Tuning a nanobody against a Rikenellaceae DUF4252 protein

Our target was a DUF4252 domain-containing protein from Rikenellaceae, possibly just one domain of it. Its site combined a helical surface with neighboring loops, and the binder was a 115-residue nanobody.

Target sequence: MKMKVIAMLAAFALTASAVQAQELPRKVQNVEVLDLDGKPAKLPYFGEKNLMIFYVDPDRHKQNEDFTIELEQNHRAESDNIHGFGVMNLKDAPMVPNGMARNMAKKRTAKNGATVLADQNRILSTAWALGDCNNQFVLMIVSKEGELVFLRKGELSDADKEAFYETIEKYK

Starting nanobody: QVQLQESGGGLVQAGGSLRLSCAVSGIKVNSRDMYWYRQAPGKQRELVAIIIGDDITDYADSAKGRFTISRDNTKNTVYLQMDNLKPEDTAVYYCNAGARKKHYWGQGTQVTVSS

Modelled complex:
């Protein structure tokens, strides 16, 4: 009697974990956002390379700075098959006018050569069903087949970082 | 405890200059985006200047060419140098620090520009 109940609770816990896994991978489509001059731009190399995407509320651009510095230094996510870039979530960052946010990003990327786009209307989060990205640093991997295969929002734990490295390794 | 304290405001004639200071405790000014805002009577608060990492700056159109934001990491202080002041610059000026979970505000310093 009690062993059947314990087994049912364990099965329920495993079922909850399986439901969480079923949200990824999932197919996503390219989107059109803005470049830093405010002109229409699609996500670069979508469908051609595996993508490492940082979708970041500018109010949280420093949230995982230790991790982004680590990535630049250890080269563990670098491959001819991977393209990394940022997208600013400007709709959820009301402290700074959109034009100023793009200008600051232009000045920053001129120093380090990074690619950054601007999403002023939640286009990316809506199209990819990312949910609420307000005040979030969002880390994603999209395969060259157009599948969202990794999604983490907010401050990355050590386990999140290790899961990212395990996942990105498969797409080198 | 994060605290921001503005100083350096006052009464100045048009064409004059003022330097505002924002003394910061509880966080490092070089670890945060730092902002100057102002609010004139009956108007909404507006962003005047921002400084981020590597001393990258930008300004509202009304301030470009006349105002300069800077910081001194040794004194943990942010400055707003205001030159060629105009009566329309009359406002309470606020320092703001961006932090991971919230923005911190100072109490403000009054700048009054007489014609």
């Amino acid at each position: 009697m009690k062993m059947k109940v314990i087994a049912m609770l364990a099965a329920f816990a495993l079922t909850a974990s399986a439901v969480q896994a079923q949200e990824l991978p999932r197919k996503v489509q390219n989107v059109e956002v803005l470049d830093l001059d405010g002109k229409p731009a699609k996500l670069p190399y979508f469908g051609e390379k595996n993508l490492m995407i940082f979708y970041v509320d500018p109010d949280r651009h420093k949230q995982n700075e230790d991790f982004t510095i680590e990535l630049e230094q250890n080269h563990r996510a670098e491959s001819d098959n991977i393209h990394g870039f940022g997208v600013m979530n400007l709709k959820d960052a009301p402290m700074v006018p959109n034009g100023m946010a793009r200008n600051m990003a232009k000045k920053r990327t001129a120093k380090n050569g990074a690619t950054v786009l601007a999403d002023q209307n939640r286009i990316l989060s809506t199209a990819w069903a990312l949910g609420d990205c307000n005040n979030q640093f969002v880390l994603m991997i999209v395969s060259k087949e157009g599948e969202l295969v990794f999604l983490r929002k907010g401050e990355l734990s050590d386990a999140d970082k290790e899961a990212f490295y395990e996942t990105i390794e498969k797409y080198k | 405890q994060v605290q921001l304290q503005e100083s350096g405001g006052g009464l100045v004639q048009a064409g004059g200059s003022l330097r505002l200071s924002c003394a910061v405790s509880g966080i490092k000014v070089n670890s945060r985006d730092m902002y100057w805002y102002r609010q004139a009577p009956g108007k909404q608060r507006e962003l005047v200047a921002i400084i981020i990492g590597d001393d990258i700056t930008d300004y509202a159109d009304s301030a470009k060419g006349r105002f300069t934001i800077s910081r001194d990491n040794t004194k943990n202080t942010v400055y707003l140098q205001m030159d060629n002041l105009k009566p329309e610059d009359t406002a309470v000026y606020y320092c703001n620090a961006g932090a991971r979970k919230k923005h911190y505000w100072g109490q403000g310093t009054q700048v009054t520009v007489s014609s």

Numbering ran sequentially along each chain, without an antibody scheme. Every structure and change in binding here came from computation, and none from measurement.

At the start, the nanobody's CDR2 lay against the target's helical residues Met100, Met104, Lys107, Arg108 and Lys111. Its framework covered target Met95 and Val96, while CDR1 reached the loop containing target His61.

In the first trial, Y35R+I50V+R100V was expected to weaken binding. Binder Tyr35 in CDR1 had grazed target Val96, Ile50 in CDR2 had packed against target Met104, and Arg100 in CDR3 had formed a salt bridge with target Glu155. The variant could not be placed reliably on the target, so no single mutation could be blamed. We kept the starting design.

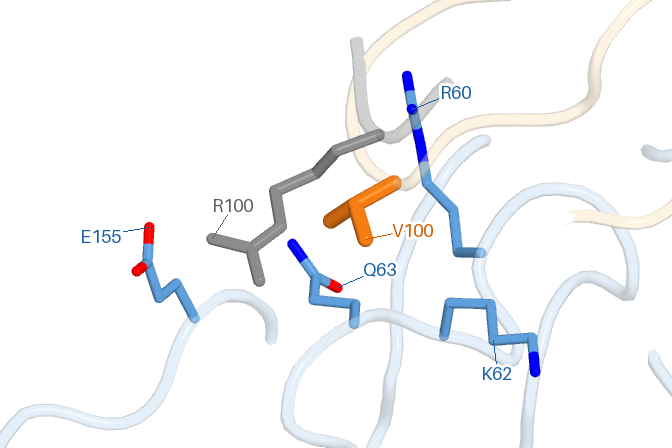
R100V near target Arg60, Lys62, Gln63 and Glu155, with the old side chain gray, the new one orange and the target's residues blue. In every panel, a dashed line is a polar contact in that particular model; the discussion ignores those that don't recur across predictions.

With S31A in CDR1, the binder's predicted hold on the target was about the same. Serine and alanine both only brushed target Lys62, suggesting that the hydroxyl contributed little. Framework Leu47 picked up a contact with target Pro97, but the mutation was not retained.

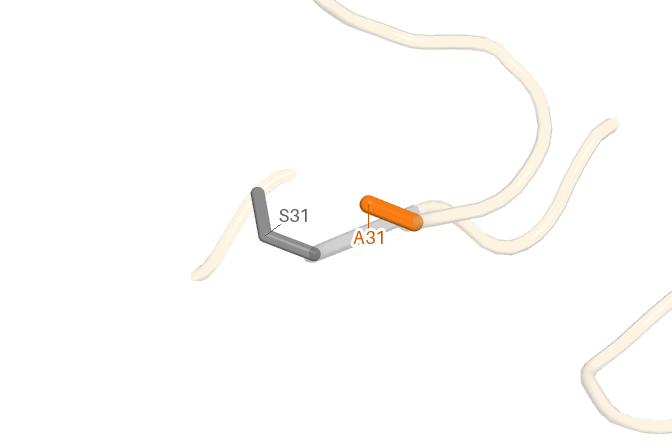
S31A, with no target residue near enough to be drawn.

Carrying G98L in CDR3, the nanobody was predicted to be a stronger binder than the starting design. Glycine had made no lasting contact, whereas leucine rested against target Asp59. Binder Ser31 also gained a backbone hydrogen bond to target Lys62, Leu47 met target Pro97, and Lys101 packed against target Arg60. Leucine plausibly filled empty space and settled the surrounding loops. This became the current lead.

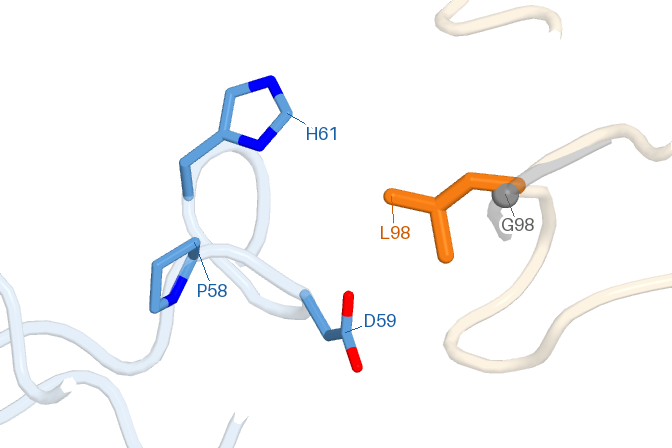
G98L beside target Pro58, Asp59 and His61.

The K101Y variant, also in CDR3, was predicted to be better able to bind the target. Tyrosine kept lysine's backbone hydrogen bond and packing with target Arg60, and extended the packing to target Gln63. That added surface may have helped, as may removing a positive charge beside an arginine. We carried it forward.

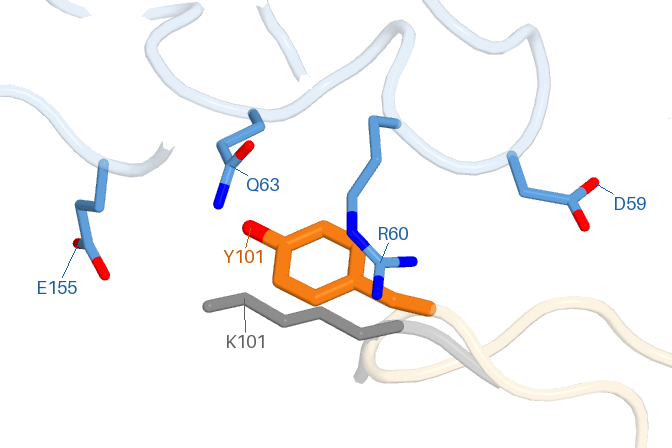
K101Y among target Asp59, Arg60, Gln63 and Glu155.

S31G was expected to leave binding essentially as it was. The hydrogen bond to target Lys62 came from this CDR1 residue's backbone, so glycine could make it too. As with alanine, the serine side chain looked dispensable. The current lead stayed.

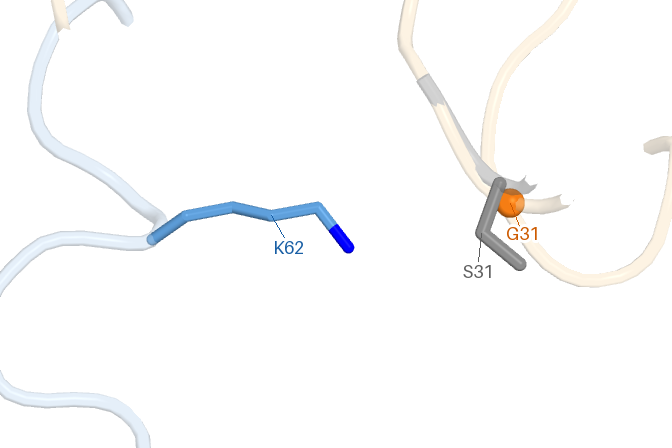
S31G next to target Lys62.

With Y101G, the modelled hold on the target tightened. Tyrosine's contacts with target Arg60 and Gln63 gave way to a hydrogen bond between the backbones of binder Gly101 and target Asp59, while binder Arg100 took up a backbone hydrogen bond to target Arg60. Tyrosine had outdone lysine, but glycine's small size and flexibility perhaps allowed a still better main-chain fit. Glycine entered the current lead.

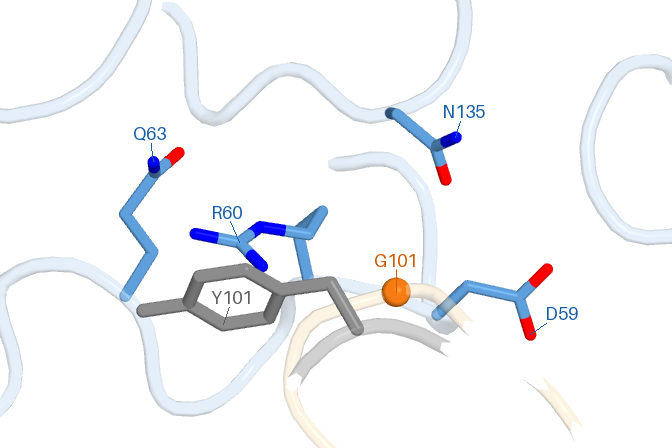
Y101G with target Asp59, Arg60, Gln63 and Asn135.

Carrying I52A in CDR2, the nanobody was computed to bind more strongly than the current lead. Isoleucine had packed against target Met104, whereas alanine only skimmed Met104 and Arg108. Nearby, however, binder Asp54 gained a salt bridge with target Arg108. Removing the branched hydrocarbon may have given that arginine room to reach an acidic partner. We kept the mutation.

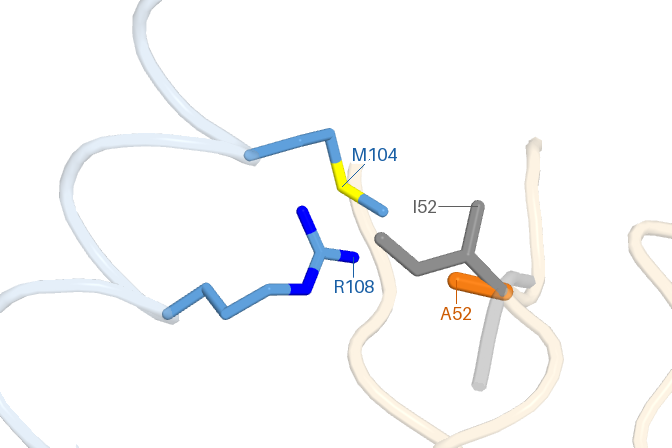
I52A facing target Met104 and Arg108.

The T57I variant was predicted to be about as able to bind as the current lead. This CDR2 position held target Lys107 through a backbone hydrogen bond, which isoleucine preserved. Binder Ser31 lost its bond to target Lys62, at little apparent cost. Threonine stayed.

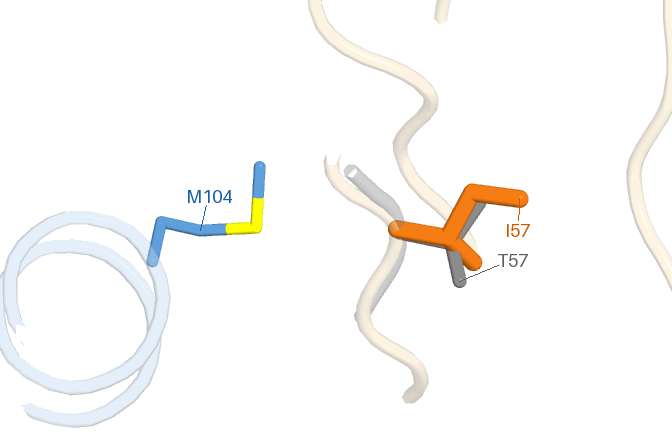
T57I near target Met104.

D33Y in CDR1 was expected to weaken binding greatly. Aspartate had both packed against target His61 and hydrogen-bonded to it, and tyrosine kept only the packing. Binder Ile56 also lost contact with target Arg108, and binder His103 lost a hydrogen bond to target Asp59. A bulky ring in place of a compact hydrogen-bond acceptor seemed to disturb both the loop and helix contacts. We discarded it.

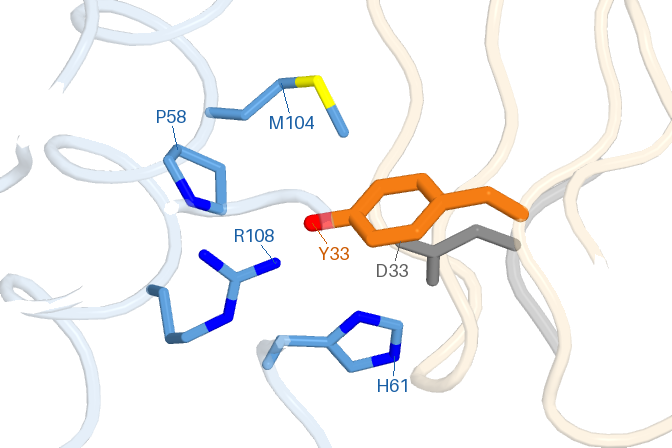
D33Y amid target Pro58, His61, Met104 and Arg108.

With D54Q in CDR2, the predicted hold was about unchanged. Neutral glutamine gave up the salt bridge to target Arg108 and only grazed Lys111, while binder Ile56 gained packing against that lysine. Either this compensated, or the bridge was worth little, which cautioned against crediting it alone for the I52A result. The current lead stood.

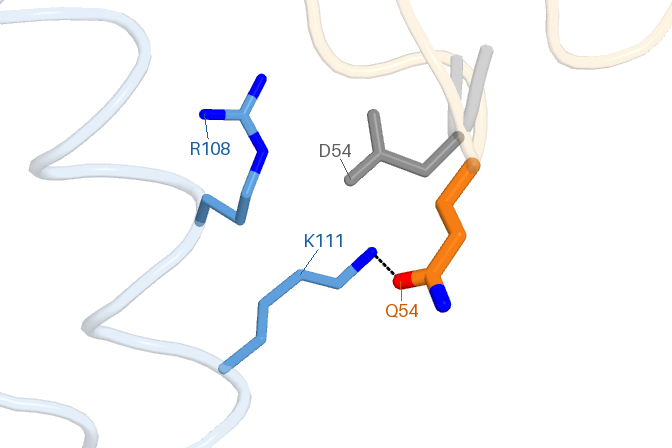
D54Q beside target Arg108 and Lys111.

Carrying G101D, the nanobody was predicted to be a weaker binder than the current lead. In that lead, Gly101 only lightly touched target Asp59, Arg60 and Asn135. Aspartate packed against Arg60 and formed a salt bridge with it, and binder Ile56 gained contact with target Lys111, so the contacts did not explain the loss. Repulsion from target Asp59 or reduced backbone freedom might have been responsible. Glycine remained.

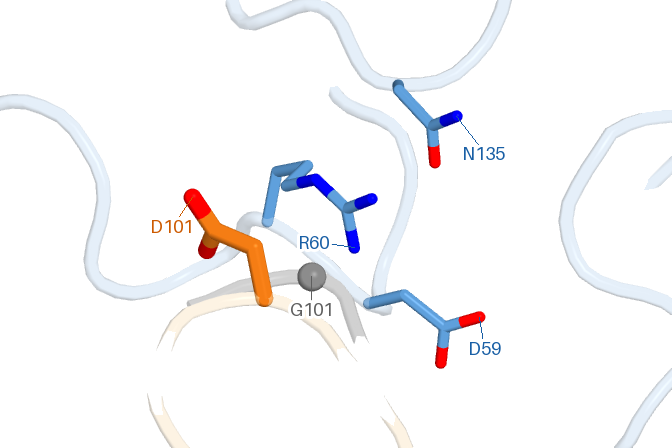
G101D among target Asp59, Arg60 and Asn135.

The D54E variant was computed to be just about as able to bind the target. The longer glutamate kept the charge but lost the bridge to target Arg108, finding no stable partner. Together with glutamine, this suggested that the bridge from position 54 was optional. We did not adopt it here.

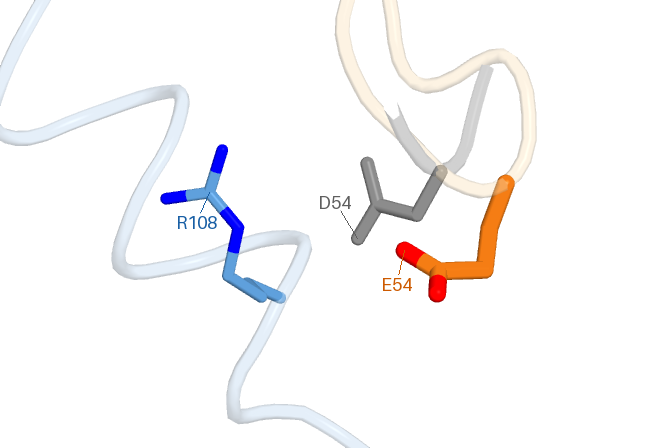
D54E near target Arg108.

T57V+L98M+R100W was expected to weaken binding. In CDR2, valine preserved the backbone bond to target Lys107. In CDR3, methionine packed against target Asp59 as leucine had, and tryptophan made a backbone hydrogen bond to target Arg60, which the arginine it replaced had by now only brushed. Nothing in these contacts accounted for the decline or singled out a mutation, and all three were dropped.

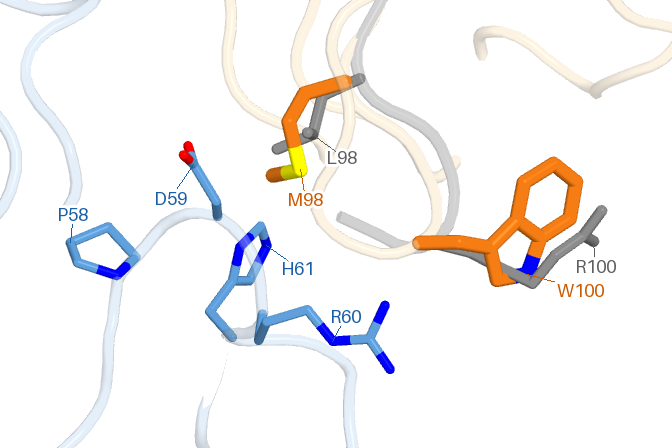
L98M+R100W alongside target Pro58, Asp59, Arg60 and His61.

With D58Y in CDR2, the modelled hold loosened sharply. Tyrosine still packed against target Met100 and Met104, but replaced aspartate's salt bridge to Lys107 with simple packing. Although binder Ile50 gained contact with target Val96, Leu47 lost it, Asp54 lost its bridge to target Arg108, and Ile56 left target Met104. The missing charge and added bulk probably unsettled the fit along the helix. Aspartate stayed.

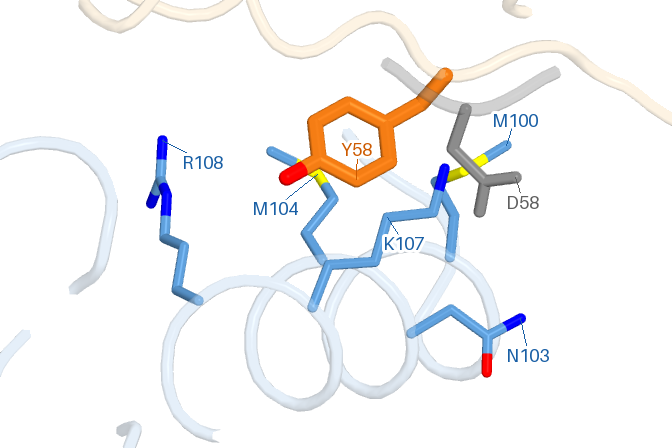
D58Y against target Met100, Asn103, Met104, Lys107 and Arg108.

Carrying A52D+D54E+R100S, the nanobody was predicted to bind more strongly than the current lead. Binder Asp52 packed against target Met104 and took over the salt bridge to Arg108, while Glu54 merely grazed target Lys111. In CDR3, Ser100 made a backbone hydrogen bond to target Arg60. A short acid at 52 plausibly suited the basic helix, and serine removed a positive charge near Arg60. D54E alone had changed little, but the other two mutations were never tested separately, so the credit remained shared. All three were kept.

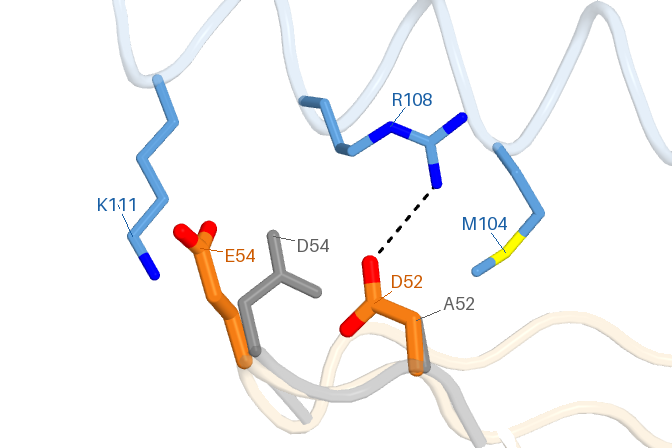
A52D+D54E facing target Met104, Arg108 and Lys111.

That made I52D+D54E+G98L+R100S+K101G the best design overall, with a confidently modelled interface and far stronger predicted binding than the start.

Final nanobody: QVQLQESGGGLVQAGGSLRLSCAVSGIKVNSRDMYWYRQAPGKQRELVAIIDGEDITDYADSAKGRFTISRDNTKNTVYLQMDNLKPEDTAVYYCNALASGKHYWGQGTQVTVSS

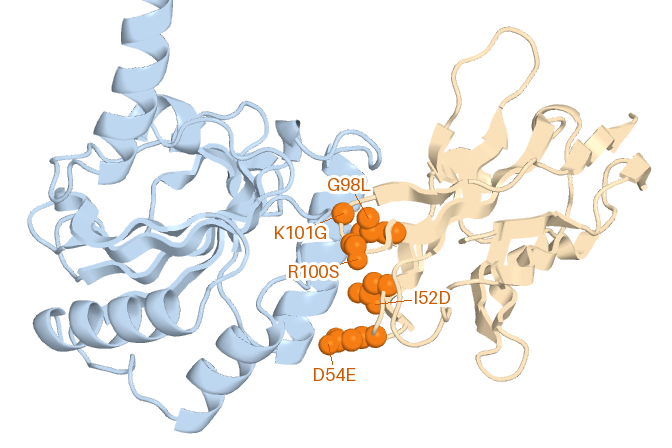
The whole final complex, with the target pale blue, the binder pale orange and side chains that differ from the start as orange spheres.

So what did this target want? The predictions favored short acids at key polar contacts: binder Asp33 at target His61, Asp58 at target Lys107 and, less certainly, Asp52 at target Arg108. Around them, the best design retained largely hydrophobic packing, with binder Tyr37, His103 and Trp105 on target Met95, Leu47 on target Val96, Pro97 and Met100, and Ile50 and Ile56 on target Met104. These supporting residues were never varied individually.

In CDR3, the predictions favored leucine at 98 against target Asp59 and glycine at 101, with serine at 100 as part of a combined change. Binder positions 31 and 57, which bonded through their backbones, tolerated the single substitutions tried, as did 54. The changes to avoid were tyrosine at 33 or 58, which brought the largest predicted losses, and aspartate at 101, despite its salt bridge.